# Fitting a minibinder to the helical face of VapC

On the ribonuclease VapC from Nocardia, several helices form a surface of leucine, valine and isoleucine side chains, bordered by polar and charged loops. A 71-residue minibinder covers this surface. Its second helix lies across the middle, while its first and third helices and its N-terminal loop touch the surroundings.

Target sequence: MDRAVGGSGVTVFLDTNVLVRHLTQDPPEMGKRATAFLAEAEELYLPDLILAETVYVLQSVYRVERPQVAALARVIIGSRNIISDDPALLIRTIDVYEHHRLSFADAYLVALAEADPGSSIASFDRGIDRVKSISRVEPVGFGSAD

Starting binder: QRYPFTEEDQKGIIKALEDFYKKLKDAEAAGDDEAAEPYALTHTIMTNTFGLFAGQNELFARLFREALRRQ

Structure prediction before any mutation:
């Protein structure tokens, strides 16, 4: 619920493109501008959805391998001038993404459910069963429970 | 809003860097431009990430140097 907005009362919200232009330097002119902006900004807010989109772009568009995507995501979250709502949740998400080889979205669901004792995840994705700290329920029709 | 990275977090970052640089070095040593090409963009992305964000964070700067030293 609560979104952290700190610093001197001026918070800049990051979008995926600014990160991606910096990371790839493609095109070079936008990359250079993105780098200068990120280097000088005092407090940048990174919404969880924007991190998820960045992970997707790195993995799916730029074909960065999972361990490197995970390392990159950790460094971004740990940056001095980047603010996220719940860094511990995001680090756990990245751990699940990397070690259980789930999509980032599924890893995020797992991390959320872990923080809510007694919860479960409704999903058809059996890959979630690799995470033993959480319960998956597979949706079934009423007459098929037998 | 700094997350206190554990020793295991740090080892994971170092290992990801080491694994990547080993693959890049092996592809370059083999003289196989096709095998090396997928890693060139990843190398740029990692260098830019660690060059900017690690330069603003002493822990990440140290992890980056340690991973390179082990190569």
């Amino acid at each position: 619920m609560d979104r952290a907005v700190g610093g001197s009362g001026v918070t800049v919200f990051l979008d995926t493109n600014v990160l991606v232009r910096h990371l790839t330097q493609d095109p070079p002119e936008m990359g250079k501008r993105a780098t200068a902006f990120l280097a000088e900004a005092e407090e940048l807010y990174l919404p969880d959805l924007i991190l998820a989109e960045t992970v997707y772009v790195l993995q799916s568009v730029y074909r960065v391998e999972r361990p490197q995507v995970a390392a990159l995501a950790r460094v971004i979250i740990g940056s001095r001038n980047i603010i996220s709502d719940d860094p511990a949740l995001l680090i756990r998400t990245i751990d699940v993404y990397e070690h259980h080889r789930l999509s980032f979205a599924d890893a995020y669901l797992v991390a959320l459910a872990e923080a809510d004792p007694g919860s479960s995840i409704a999903s058809f994705d059996r890959g979630i069963d690799r995470v033993k700290s959480i319960s998956r329920v597979e949706p079934v029709g009423f007459g098929s429970a037998d | 809003q700094r997350y206190p990275f554990t020793e295991e977090d740090q080892k994971g970052i170092i290992k990801a860097l080491e694994d990547f640089y080993k693959k890049l070095k092996d592809a370059e040593a083999a003289g196989d431009d096709e095998a090396a090409e997928p890693y060139a963009l990843t190398h740029t992305i990692m260098t830019n990430t660690f060059g900017l964000f690690a330069g603003q964070n002493e822990l990440f700067a140290r992890l980056f140097r340690e991973a390179l030293r082990r190569q």

All structures and binding outcomes here are computational estimates, and none has been measured in an experiment. Each design makes one or two changes to the binder and is compared with the running best, which at first is the starting sequence.

## Around target G78 and the flanking helices

What does F60L do in the binder's third helix?

Result: The predicted effect is neutral, and the starting binder remains the running best. The phenylalanine rests on target V75 and G78, whereas leucine reaches only V75. A few contacts shift elsewhere, but the ring itself appears dispensable.

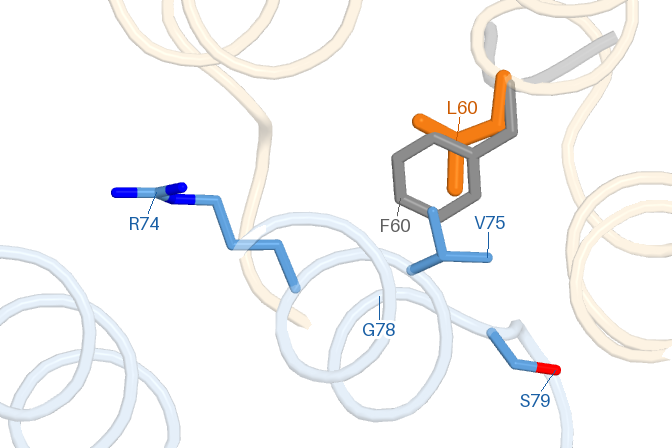
F60L beside target V75 and G78, with the old side chain in gray, the new one in orange and target residues in blue. Each close-up shows one of several predicted models, with close polar atoms joined by dashes; the text goes by what most predictions agree on, which may be fewer bonds.

How does F5L/T44K fare, with one change in the N-terminal loop and one in the second helix?

Result: This design is superior by the score and becomes the running best. Binder F5 lies against target R74, G78 and I91, and leucine keeps only G78. Binder T44 just grazes target L23 and T24, while the longer lysine donates a hydrogen bond to the T24 backbone. Binder R2 also gains a salt bridge to target E43. The polar gains may outweigh the lost packing, though neither change can be credited alone.

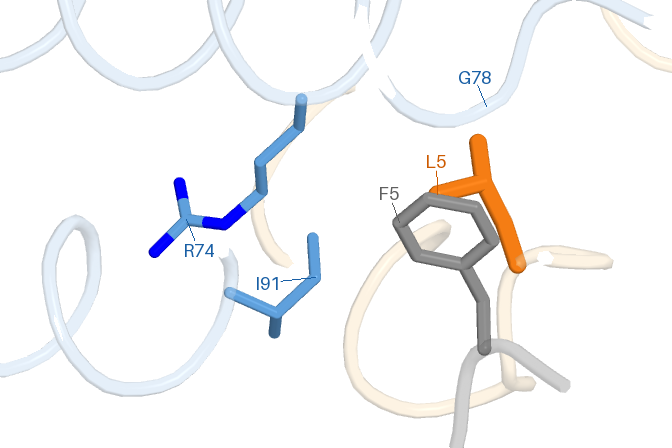
F5L with target R74, G78 and I91.

What happens with R2P/F60W, near opposite ends of the binder chain?

Result: The predicted effect is negative, so both changes are dropped. Binder R2 pairs with target E43, hydrogen-bonds to the R80 backbone and leans on I83. Proline merely touches target R80, and binder Q1 loses its hold on target S84, D85 and P87. Tryptophan covers the same target residues as F60. The loosened loop is thus the likelier cause, although the pair leaves that open.

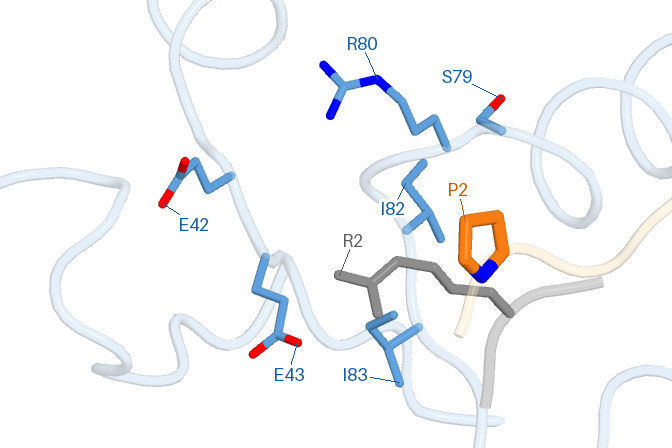
R2P near target E43, R80 and I83.

Can the first and second helices take the charges of A16E/F50R?

Result: The design is far inferior by the score and is set aside. In the running best, binder A16 sits against target P67 with a backbone hydrogen bond to Q68, and binder F50 covers target V75. The changed binder cannot be placed reliably, so its contacts are unknown. Putting long, charged side chains against nonpolar surface is plausibly costly, and either change could be responsible.

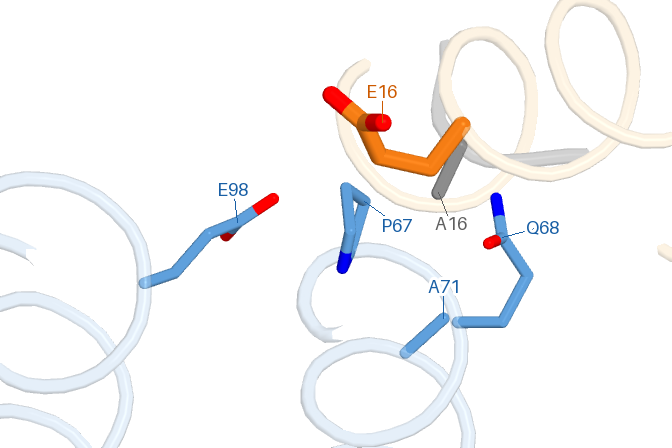
The A16E site with target P67, Q68 and A71.

## The N-terminal loop and the polar rim

What comes of shortening two loop side chains with Q1N/Y3V?

Result: The pair has a negative predicted effect and is not kept. Asparagine at binder position 1 still reaches target D85 and P87, but the backbone-to-backbone hydrogen bond with S84 disappears. Binder Y3 spans target P87 and I91, while valine touches only P87. Either loss could matter.

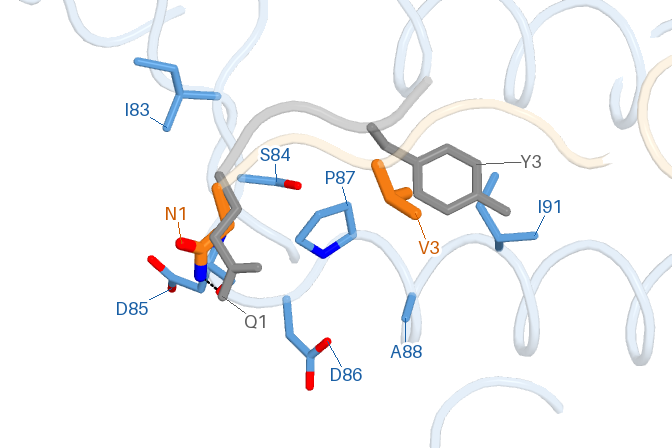
Q1N/Y3V alongside target S84, D85, P87 and I91.

And Y3L on its own?

Result: It is inferior by the score, and tyrosine stays. Leucine leaves target P87 and I91 for G78. Binder Q1 and R2 also lose their hydrogen bonds to the target backbone at S84, D85 and R80. This suggests that a side chain reaching the P87 and I91 patch helps hold the whole loop in place.

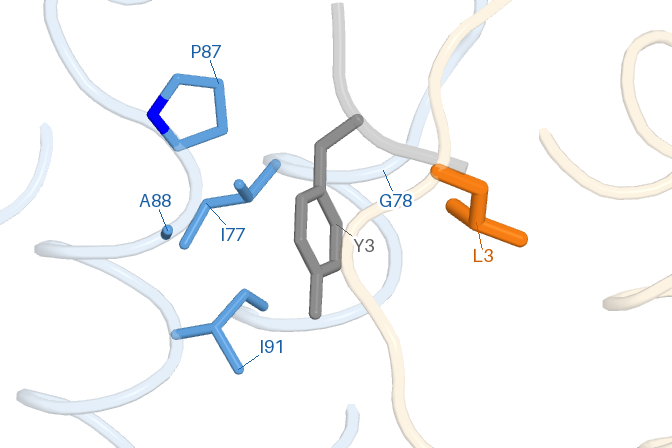
Y3L among target G78, P87 and I91.

How does the second helix respond to N48E?

Result: The predicted effect is negative, leaving the running best as it is. Binder N48 touches target L23 and hydrogen-bonds to its backbone. Glutamate keeps the main-chain bond to target H22 but turns toward Q25, and binder I45 slips off target Y62. Its extra length or negative charge may suit this rim poorly.

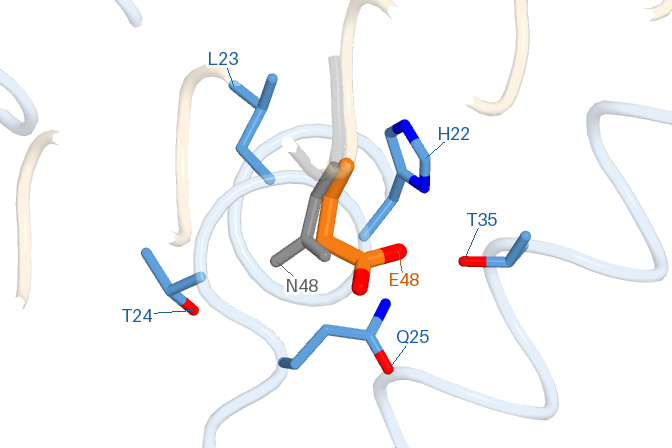
N48E next to target H22, L23 and Q25.

Back in the loop, what does R2Q do?

Result: By the score this design is inferior, so arginine is retained. Glutamine finds no stable partner, giving up the salt bridge to target E43 and the contacts with R80 and I83. Binder Q1 comes loose too, as it does in the design containing R2P. The long, positive arginine appears to anchor its neighbour as well as itself.

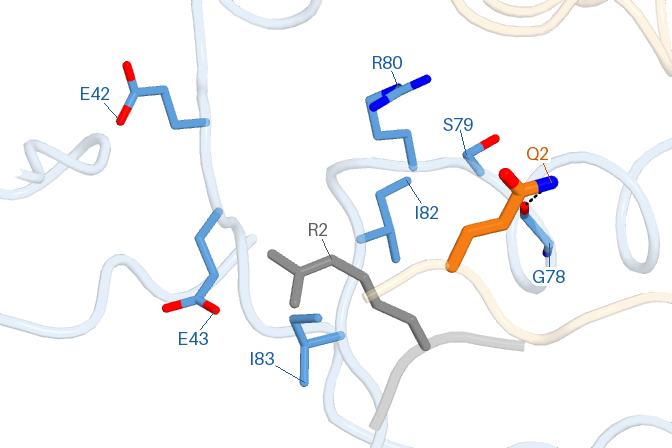
R2Q facing target E43, R80 and I83.

## The central patch and target Q68

What is the effect of T49L, in the middle of the interface?

Result: The predicted effect is strongly positive, and this design becomes the running best. Threonine carries a polar hydroxyl into a site lined by target L23, L72 and V75. Leucine keeps those neighbours and extends to I76, while binder M46 regains contact with target L72. A larger, fully nonpolar side chain probably fills the site better, and leucine also favors a helix more than threonine does.

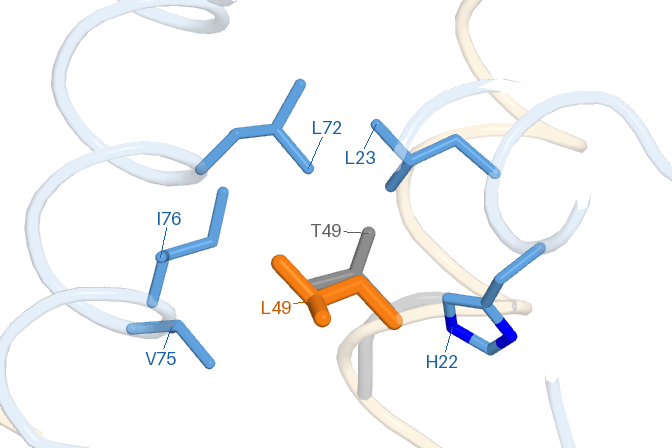
T49L surrounded by target L23, L72, V75 and I76.

What if F20N replaces a ring with an amide in the first helix?

Result: The design is superior by the score, and N20 joins the running best. Both side chains lie against target Q68, so the local contacts do not explain the gain. Elsewhere, binder L5 picks up target R74, binder Y39 meets target E65, and binder I45 returns to target L58. The binder may be settling a little differently.

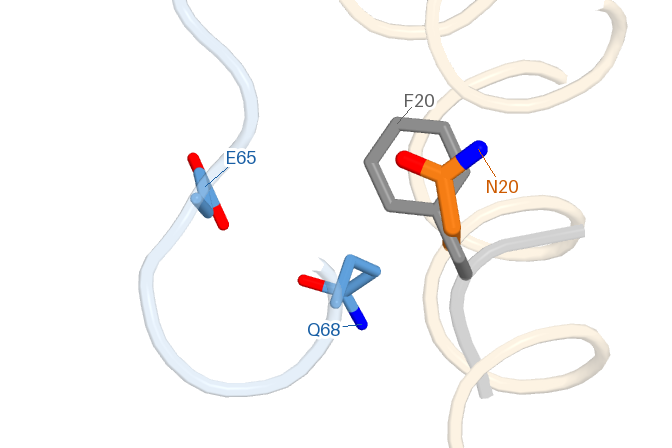
F20N with target E65 and Q68.

## Along the second helix, near target H22

How does P38Y/N48T compare?

Result: It is about level by the score, and neither change is carried forward. Binder P38 hardly reaches target R63, whereas tyrosine lies against Y62 and R63, and binder E34 gains a salt bridge to R63. Threonine at binder position 48 trades the hydrogen bonds to target H22 and L23 for packing against H22 and Q25. The changes might cancel, or each might matter little.

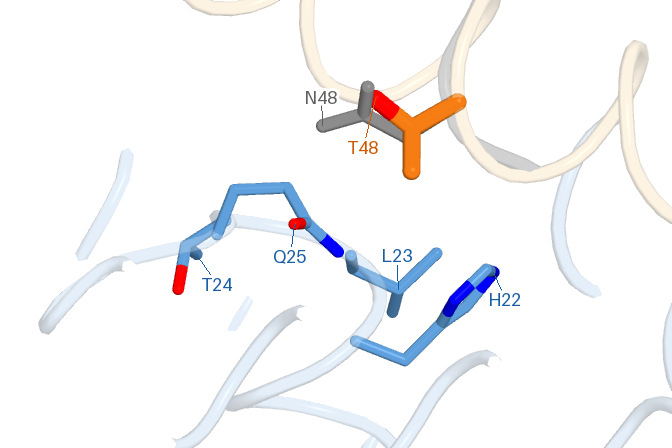
The N48T change of P38Y/N48T, with target H22, L23 and Q25.

What does N48T do alone?

Result: The predicted effect is again neutral, and N48 stays. Threonine makes the same trade of hydrogen bonds for packing, so those bonds seem replaceable, and P38Y seems to add little. The trouble with N48E therefore more likely lies in glutamate itself than in the lost bond to target L23.

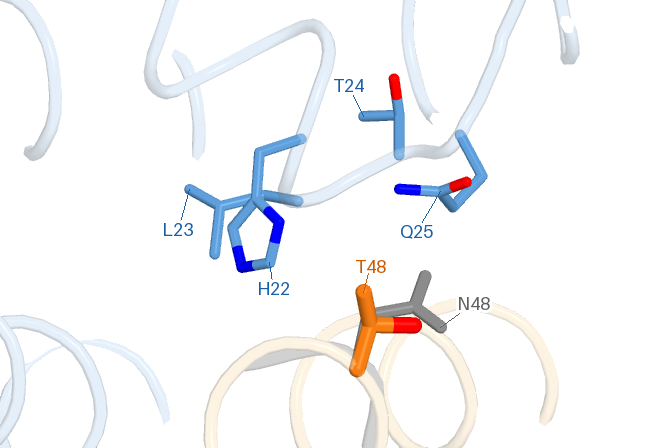
N48T alone, beside target H22, L23 and Q25.

What about L52Y, one turn further along?

Result: The design roughly ties the running best and is not adopted. Tyrosine preserves leucine's contacts with target H22, L38 and A39, touches S79 and hydrogen-bonds to N81. Such a bond may only repay the cost of taking its partners away from water.

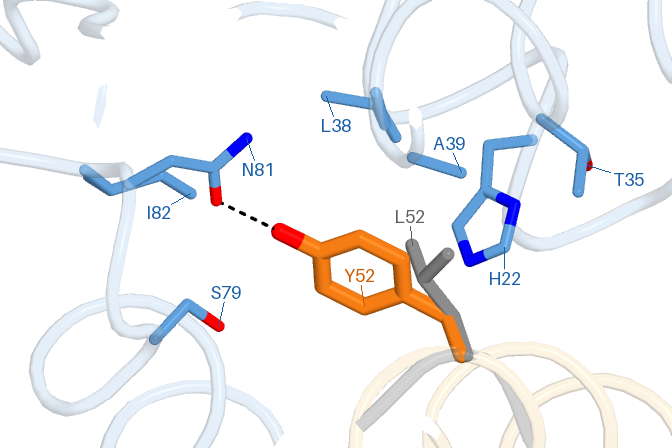
L52Y near target H22, L38, A39 and N81.

## Aromatic side chains by target P87 and V75

How does the N-terminal loop handle Y3M?

Result: Predicted binding is essentially unchanged, and Y3 remains. In the running best, tyrosine covers target P87, A88 and I91, and methionine does the same. Set beside the designs with valine and leucine, this suggests that reach matters more here than an aromatic ring.

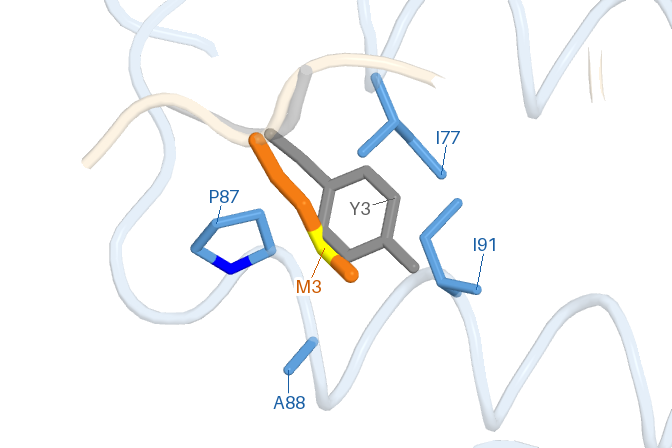
Y3M against target P87, A88 and I91.

What follows from Q1E/F53Y, in the loop and the second helix?

Result: The predicted effect is neutral, so the running best stands. Glutamate loses the hydrogen bond to the target D85 backbone but keeps the main-chain pairing with S84 and the contact with P87. Tyrosine rests on target V75 and S79 just as binder F53 does, with no new bond from its hydroxyl.

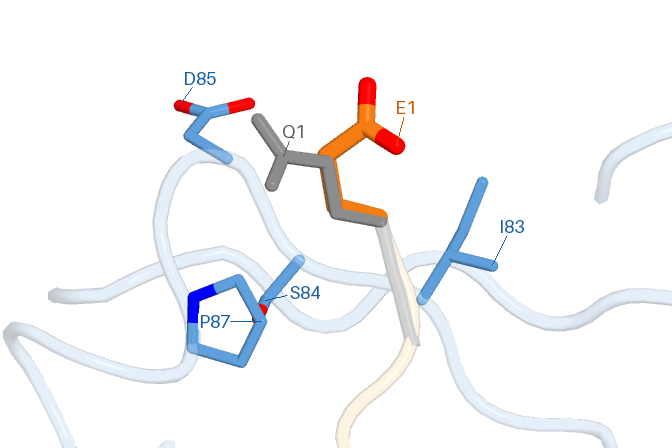
Q1E beside target S84, D85 and P87.

What does F50L do in the second helix?

Result: It is on a par by the score, and F50 is kept. The ring sits on target V75, which leucine only brushes, and binder I13 loses its contact with target R74. Close packing at position 50 seems optional, at least when the replacement is nonpolar.

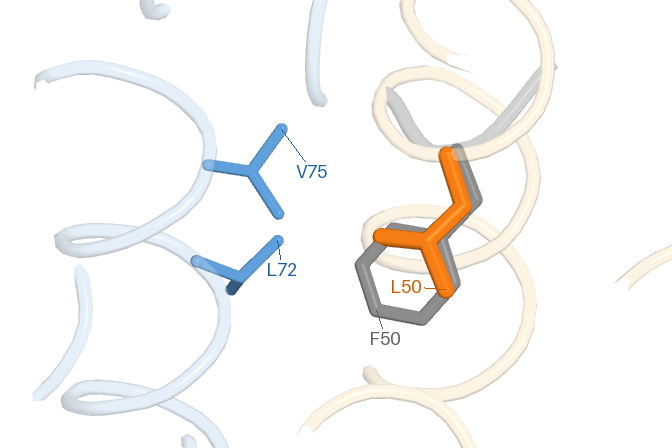
F50L with target L72 and V75.

## The whole interface

The best design overall carries F5L/F20N/T44K/T49L. It is far superior to the start by the score, and its interface is predicted with confidence.

Final binder: QRYPLTEEDQKGIIKALEDNYKKLKDAEAAGDDEAAEPYALTHKIMTNLFGLFAGQNELFARLFREALRRQ

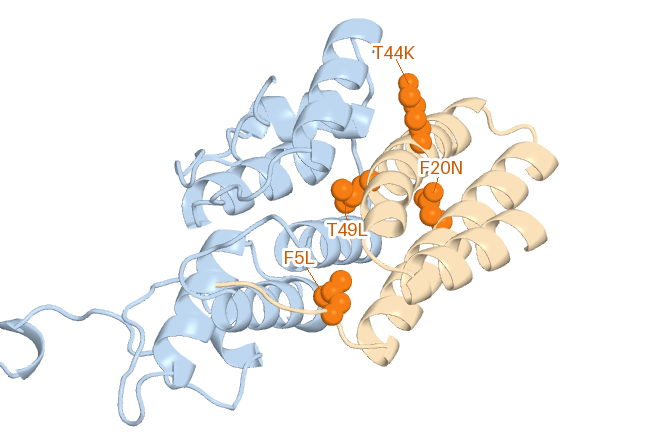
The final complex, with the target in pale blue, the binder in pale orange and side chains that differ from the start as orange spheres.

The predictions favor a binder that covers target L23, L72, V75 and I76 with nonpolar side chains. Leucine at binder position 49 brings the largest gain, flanked by I45, M46 and F53. Binder position 52 accepts leucine or tyrosine, and positions 50 and 60 accept leucine or phenylalanine.

They also favor a well-anchored N-terminal loop. That means arginine at binder position 2 to pair with target E43, and tyrosine or methionine at position 3 to span target P87 and I91. Toward the edges, asparagine is preferred to phenylalanine at binder position 20, and L5 with K44 is favored as a pair.

The changes to avoid, by these predictions, are removing the arginine at binder position 2, placing a shorter branched side chain at 3, putting glutamate at 48, and introducing the charges of A16E/F50R together. Extra rim contacts, such as those from tyrosine at binder position 38 or 52, bring no clear gain in predicted binding.